# Shaping a minibinder against head completion nuclease

A tryptophan sits on a strand of head completion nuclease, with helices and loops completing the site around it. An 81-residue minibinder lays its second helix across this surface. The structures here are computer models, and every effect on binding is predicted from them rather than measured.

Target sequence: MAMYLQGKYVPVNPKKYKGDVNKIVFRSSLELVAFKFCDMNPAIVYWSSEETVIPYISPVDGRAHRYFMDLKVWTRRQDSEELQITLIEIKPKDQIKEPRKTKTMKESTFNNSMRTWLVNQAKWTATKEHCAKVGWKFIIWTEEHLVPGEDPEVKKQFALRSKKKREVEMEDRRRAQRINALKEQMKKETSNKQTTKPEDDGLLLP

Starting binder: MEKEIEEAKEILIEAVKKLIELREEGINDKETIDKLVYQRFQAMAFLMLMTDLDDEEIMEELFTDEEIEKIKEILKDYRSQ

Computed backbone of the complex, before any changes:
Amino acid sequence: MAMYLQGKYVPVNPKKYKGDVNKIVFRSSLELVAFKFCDMNPAIVYWSSEETVIPYISPVDGRAHRYFMDLKVWTRRQDSEELQITLIEIKPKDQIKEPRKTKTMKESTFNNSMRTWLVNQAKWTATKEHCAKVGWKFIIWTEEHLVPGEDPEVKKQFALRSKKKREVEMEDRRRAQRINALKEQMKKETSNKQTTKPEDDGLLLP
Amino acid sequence: MEKEIEEAKEILIEAVKKLIELREEGINDKETIDKLVYQRFQAMAFLMLMTDLDDEEIMEELFTDEEIEKIKEILKDYRSQ
């Protein structure tokens, strides 16, 4: 899950928003940039957030779930007076790539990342299939497409995002150090007593 | 609509070429680079929305392989700051 900082978005152009203009919530710095892009760009006729629902089958539990699309935008078409509808998912690039386990990463962290990635793949496959049926487009925007401009509030949100990401990385490093110290202590205790306990992950004997 | 798409392509081309020029001249003015990076990504987001092309296809249409490799390095360094 991308680190998020949330707040109320107040549009400059409220007539472009389809929905309750008083209840627009951005849930990350990337969403804030995307909302401002939609609000301010004259090529976008209408936009809405968190209103399109796509059903999908989760690969984690095999059950039907609902997926709320981050954005729906309406733009003019070259060959028609009907508007083109595009569904947009906003996602950090590292959540699009298949996770790889690092030496310092906890097994549980890797498994959670892999489950998230599998769920996202199922969501996006279902979204592509839906869009193909109804003549809509589907795109994914990342931080490679959503960069803060000169707006002080947007720049502040990106700075907070970077600070929190750094804090998470520092805590993960500390946790890895604690885990390594415990493993060294357990090696000494196992060597002295020559015991194995089934309580530890991956050392269990059925 | 076509006019707006062509304008976005021109903005993207200008921003990318200027970023490459600044890198080659060794100019590291943060305010100028921030503005160009913003213009580049805004134009790219618009083009992805308004065309049937993804970001790689758009870059391949507008730039040489050499330019694409140069801007990839510039943006990689920019994101690492």

Each step makes swaps in the binder and compares the result with the reference, the best design so far.

## 1. What do E2Q and R79K do?

Binder E2, in helix 1, grazes target Q78, while binder R79, in helix 4, grazes target E144. Predicted affinity is essentially unchanged, and the reference stays. Q2 still brushes target Q78, and K79 brushes target E143 and E144. Such faint contacts probably count for little.

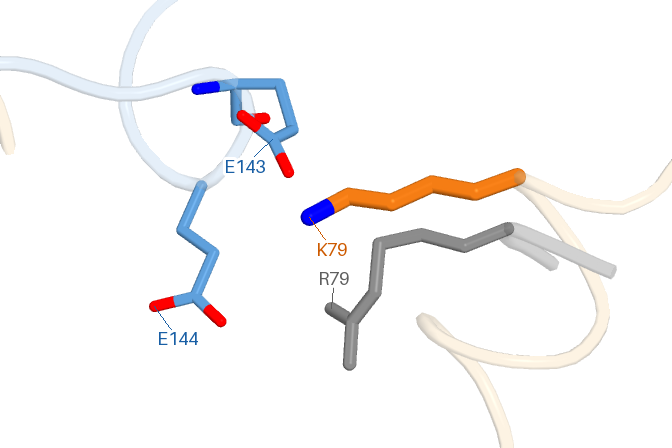
R79K beside target E143 and E144, with the old side chain gray, the new one orange and target residues blue. Throughout, dashed lines are the polar contacts of just the one model drawn; the text counts only contacts that most of the models share.

## 2. How do E4K and Y38L fare?

Binder E4 skims target A43, and binder Y38, in helix 2, rests on the target loop at P148 and G149. Predicted affinity decreases, so both swaps are dropped. Neither new residue keeps a steady contact, and binder Q42 and A45 leave target F37. Leucine may lack the reach of the tyrosine ring, though E4K could contribute.

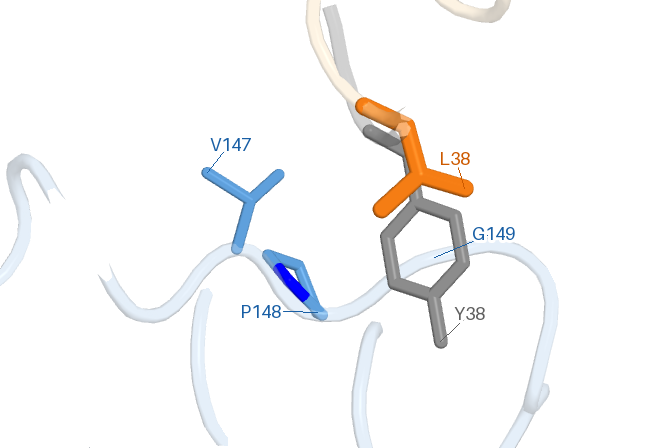
Y38L with target V147, P148 and G149.

## 3. What follows from E4M, L49Y and D52V?

Binder E4 and loop residue D52 lightly touch target A43 and K137, respectively. Binder L49 nestles against target I44, V73, T75 and T86 and makes a backbone hydrogen bond to K137. Predicted affinity decreases sharply, and the reference stands. The model cannot place this variant reliably. Tyrosine may be too bulky for the leucine's niche, but that is conjecture.

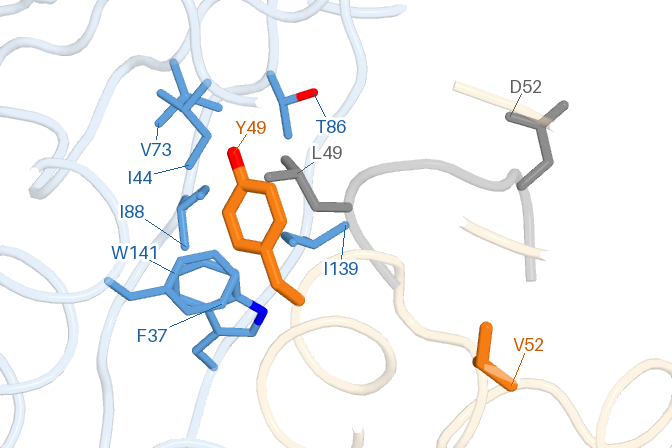
L49Y and D52V, laid onto the earlier pose, with target F37, I44, V73, T86, I88, I139 and W141.

## 4. What happens with F41Y and F46H?

In helix 2, binder F41 lies against target E144, H145 and V147, and binder F46 against target A43. The pair decreases predicted affinity and is discarded. Y41 keeps the same partners, but H46 only skims target F37, N41 and A43. Binder L49 trades target V73 and T75 for F37 and W141. Both new rings are more polar, which may suit these spots less.

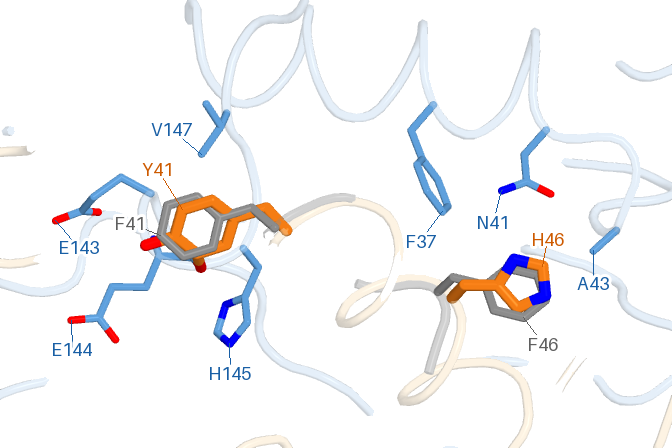
F41Y and F46H with target F37, N41, A43, E143, E144, H145 and V147.

## 5. What about E2K and R79Q?

Binder E2 and R79 have only their light contacts with target Q78 and E144. Predicted affinity holds about steady, as does the reference. K2 still grazes target Q78, while Q79 leans on target E143 and hydrogen-bonds to its backbone. An exposed hydrogen bond may gain little because it replaces one to water.

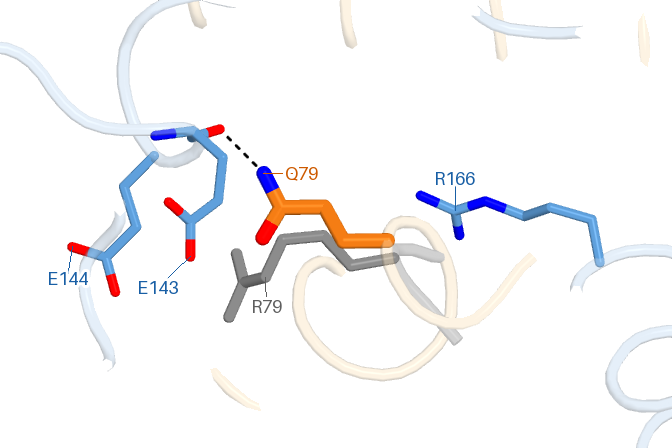
R79Q with target E143, E144 and R166, the old binder laid onto the new pose.

## 6. Where do L49S and M50W lead?

At the end of helix 2, binder L49 occupies its niche by target I44, V73, T75 and T86, and binder M50 rests on target T75. A large decrease in predicted affinity rules the pair out. The binder adopts another pose, with S49 on target L32 and K36 and W50 on target S29. Losing leucine's nonpolar bulk, crowding by tryptophan, or both could be responsible.

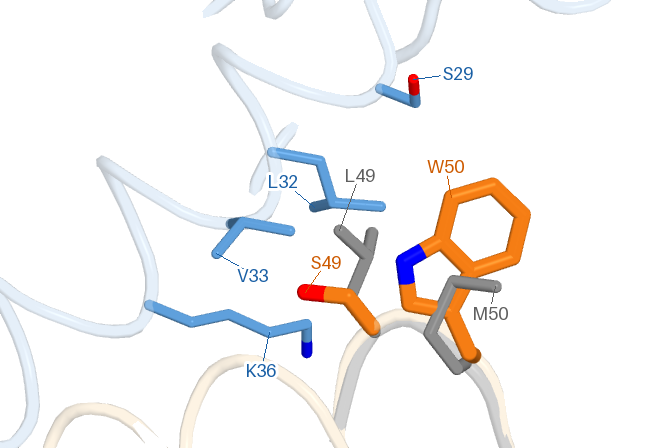
L49S and M50W with target S29, L32, V33 and K36, the old binder laid onto the new pose.

## 7. How does the interface respond to Q42R and A45L?

Midway along helix 2, binder Q42 contacts target F37, and binder A45 contacts target F37 and W141. Predicted affinity increases, making this the reference. R42 stays on target F37, while L45 adds target H145 to alanine's partners. Binder M48 gains target I139, and binder L49 leaves target I44 and V73 for F37 and W141. Leucine plausibly fills space among the aromatic rings, although the swaps are not separated.

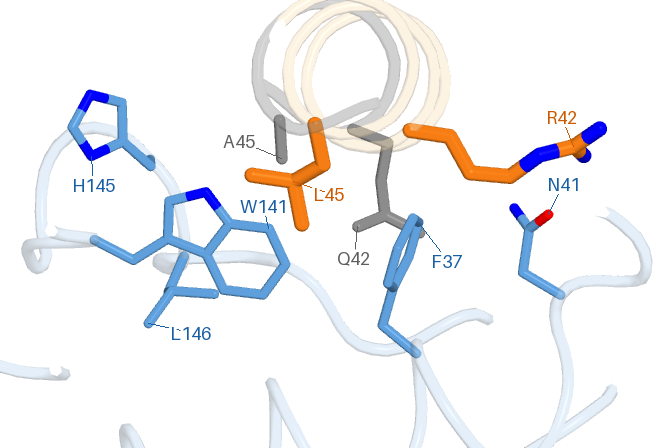
A45L and Q42R with target F37, N41, W141, H145 and L146.

## 8. What comes of E14K, V37A and D52E?

Binder E14, in helix 1, has no lasting target contact. Binder V37, in helix 2, sits on target P148, and binder D52 grazes target K137. Together the swaps increase predicted affinity, and all enter the reference. Their own contacts stay the same, but binder D34 gains target P152 and binder F41 gains target P148. The smaller alanine may let the helix settle against this loop.

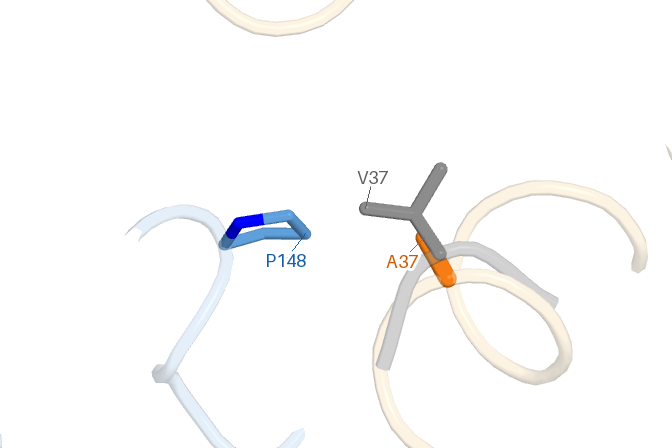
V37A with target P148.

## 9. What is the effect of K35R and R42Q?

Binder K35, in helix 2, brushes target P152, and binder R42 now only skims target F37, L203 and L205. Predicted affinity increases, and the reference takes both swaps. R35 still brushes target P152 and Q42 skims target F37, so the contacts do not explain the gain. With the arginine at 42 dispensable, L45 looks the likelier contributor in step 7.

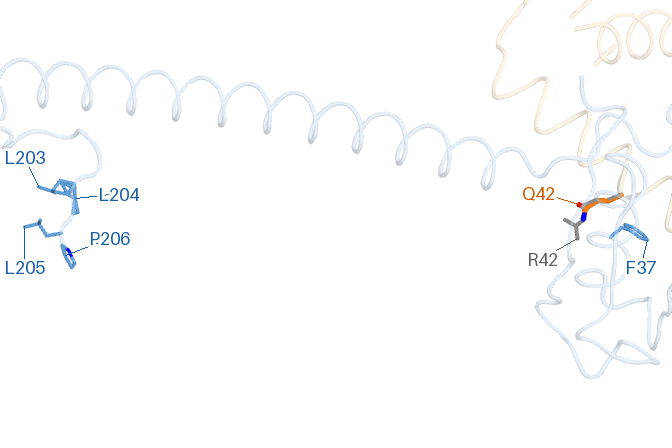
R42Q with target F37, L203, L204, L205 and P206.

## 10. How do F41H, E52M and D55A play out?

Binder F41 now sits among target V33, F37, L146, P148 and G149. Binder E52 grazes target K137, and binder D55, in helix 3, hydrogen-bonds to target H145. Predicted affinity decreases steeply, and none is kept. H41 hydrogen-bonds to the backbone of target H145 and L146 but leaves V33 and F37. M52 has no steady partner, and A55 touches target H145 without the hydrogen bond. The new polar contacts probably cannot repay these losses.

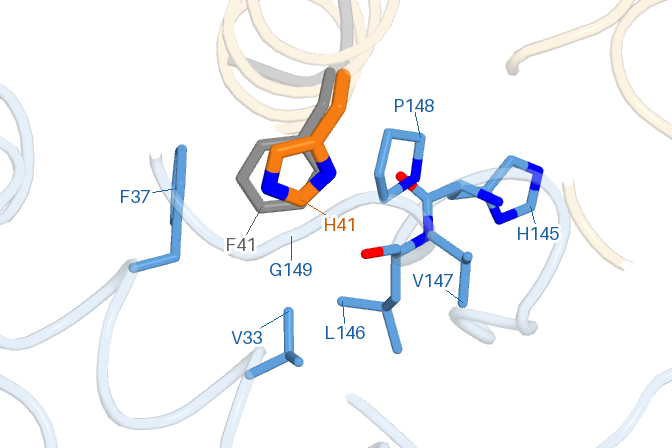
F41H with target V33, F37, H145, L146, V147, P148 and G149.

## 11. What do A37V, L45A and E52D bring?

Binder A37 rests on target P148, binder L45 on target F37, W141 and H145, and binder E52 lightly on target K137. Restoring the starting residues greatly decreases predicted affinity, so the reference remains. V37 only grazes target V147, A45 loses target H145, and D52 still skims target K137. The salt bridge from binder E31 to target K156 also disappears. This supports the earlier swaps as a group.

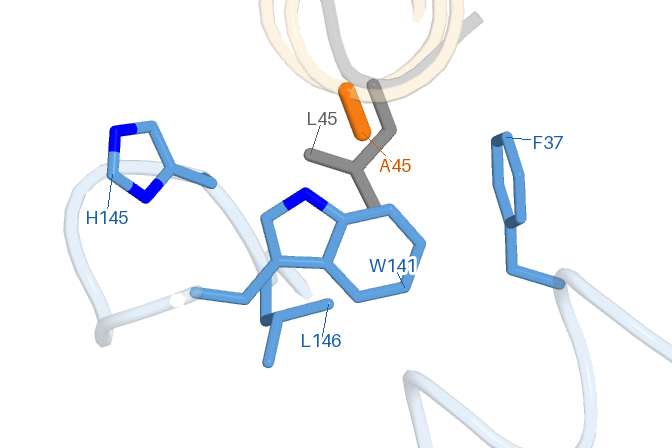
L45A with target F37, W141, H145 and L146.

## 12. What changes with M1Q, Y38K and L75Y?

Binder M1 lies along target R76, R77 and Q78, and binder Y38 now covers target G149 through P152. Binder L75, in helix 4, brushes target P148. The decrease in predicted affinity is large, and the swaps are set aside. Q1 trades packing for a hydrogen bond to the backbone of target Q78, K38 finds no stable partner, and Y75 skims target E144 and V147. Binder F41 also leaves target V33 and F37. Lost nonpolar packing is a likely cause.

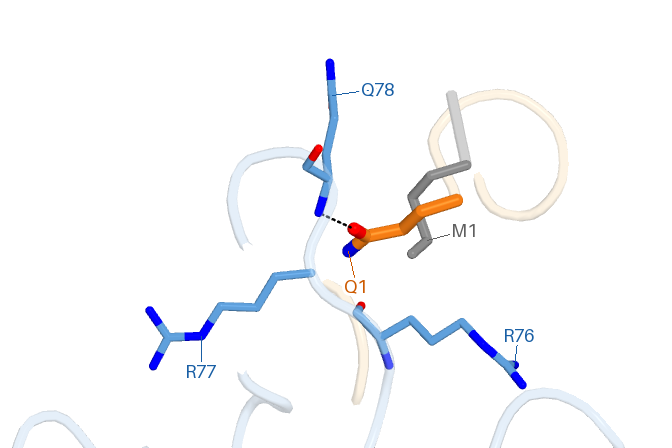
M1Q with target R76, R77 and Q78.

## 13. How does the design take Y38L and M48P?

Binder Y38 covers target G149 through P152. Binder M48 presses on target I139, W141 and H145, with a backbone hydrogen bond to K137. Predicted affinity decreases, leaving the reference in place. L38 merely grazes target G149, and P48 keeps the hydrogen bond but loses the packing. Both side chains probably reach too little of the target, and proline may also strain helix 2.

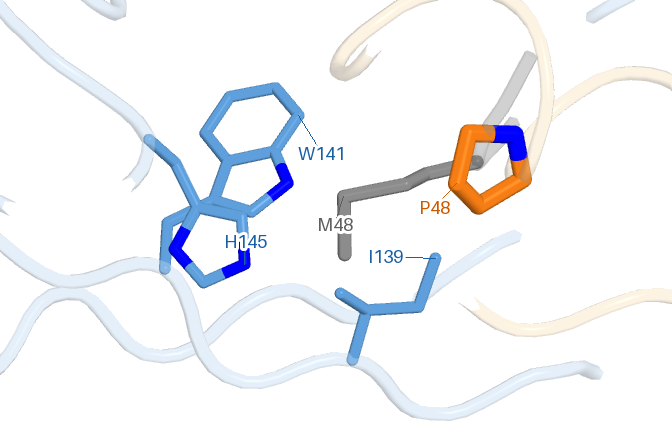
M48P with target I139, W141 and H145.

## 14. What results from D34Y and E52D?

Binder D34, in helix 2, lightly touches target P152, as binder E52 does target K137. Predicted affinity decreases substantially, and neither swap stays. Y34 lies on target E150 and P152, and D52 forms a salt bridge with target K137. However, binder E31 loses target K156 and binder Y38 loses target G149. The new contacts may come at the cost of the helix's fit along the loop.

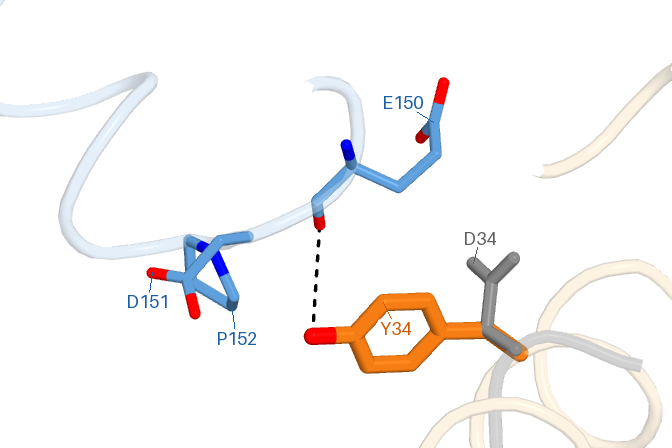
D34Y with target E150, D151 and P152.

## 15. What do E2D and E52R amount to?

Binder E2 now makes a backbone hydrogen bond to target Q78, and binder E52 grazes target K137. The pair decreases predicted affinity by a wide margin and is not kept. D2 still hydrogen-bonds to target Q78, but R52 has no steady contact. Binder E31 loses its salt bridge, and binder Y38 leaves target E150 and D151. Repulsion between the arginine and target K137 may contribute, though charge cannot explain the other variants at 52.

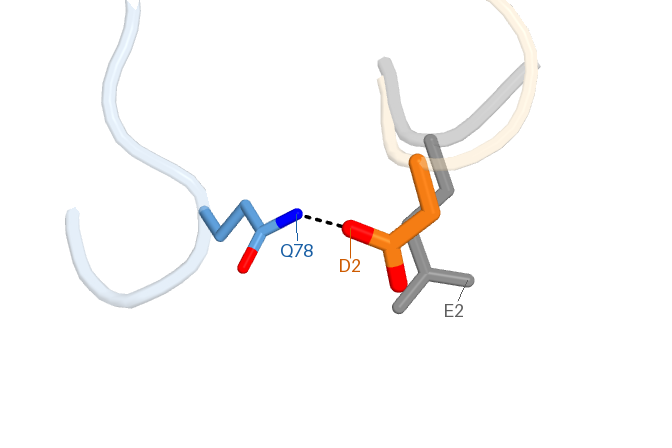
E2D with target Q78.

## The resulting binder

The best design comes from step 9 and carries E14K, K35R, V37A, A45L and D52E. Its interface is modelled with confidence, and its predicted affinity is far above that of the starting binder.

Final binder: MEKEIEEAKEILIKAVKKLIELREEGINDKETIDRLAYQRFQAMLFLMLMTELDDEEIMEELFTDEEIEKIKEILKDYRSQ

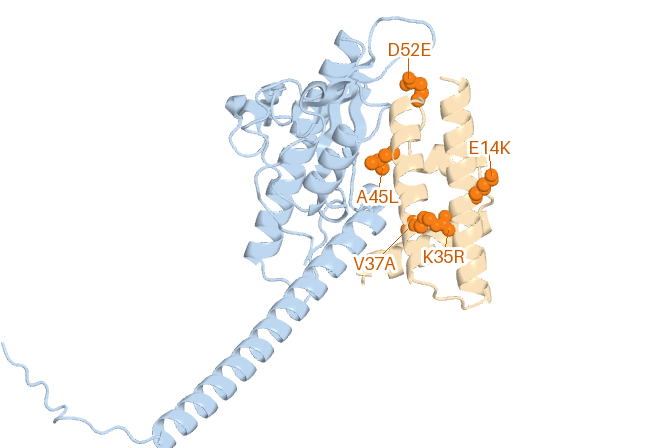
The final complex, with the target pale blue, the binder pale orange and side chains that differ from the start as orange spheres.

## What this target wants

The predictions favor a nonpolar face on binder helix 2. Leucines at 45 and 49 meet target F37 and W141, methionine at 48 covers target I139, W141 and H145, and phenylalanine at 41 spans target V33, F37 and P148. Along the target loop from P148 to P152, they favor a small residue at binder position 37 and tyrosine at 38.

Around this core, the preferred design has binder backbone hydrogen bonds to target K137, binder D55 bonded to target H145, and binder E31 paired with target K156. Glutamate at binder position 52 is worth keeping, although its role is unclear. Binder positions 2 and 79 tolerate the polar swaps tried in the starting design.

The predictions discourage more polar rings at binder positions 41 and 46, loss of the ring at 38, proline at 48, and serine or tyrosine at 49. Every swap comes with others, so these assignments remain inferences. A new hydrogen bond or salt bridge does not ensure higher predicted affinity, especially when packing is lost elsewhere.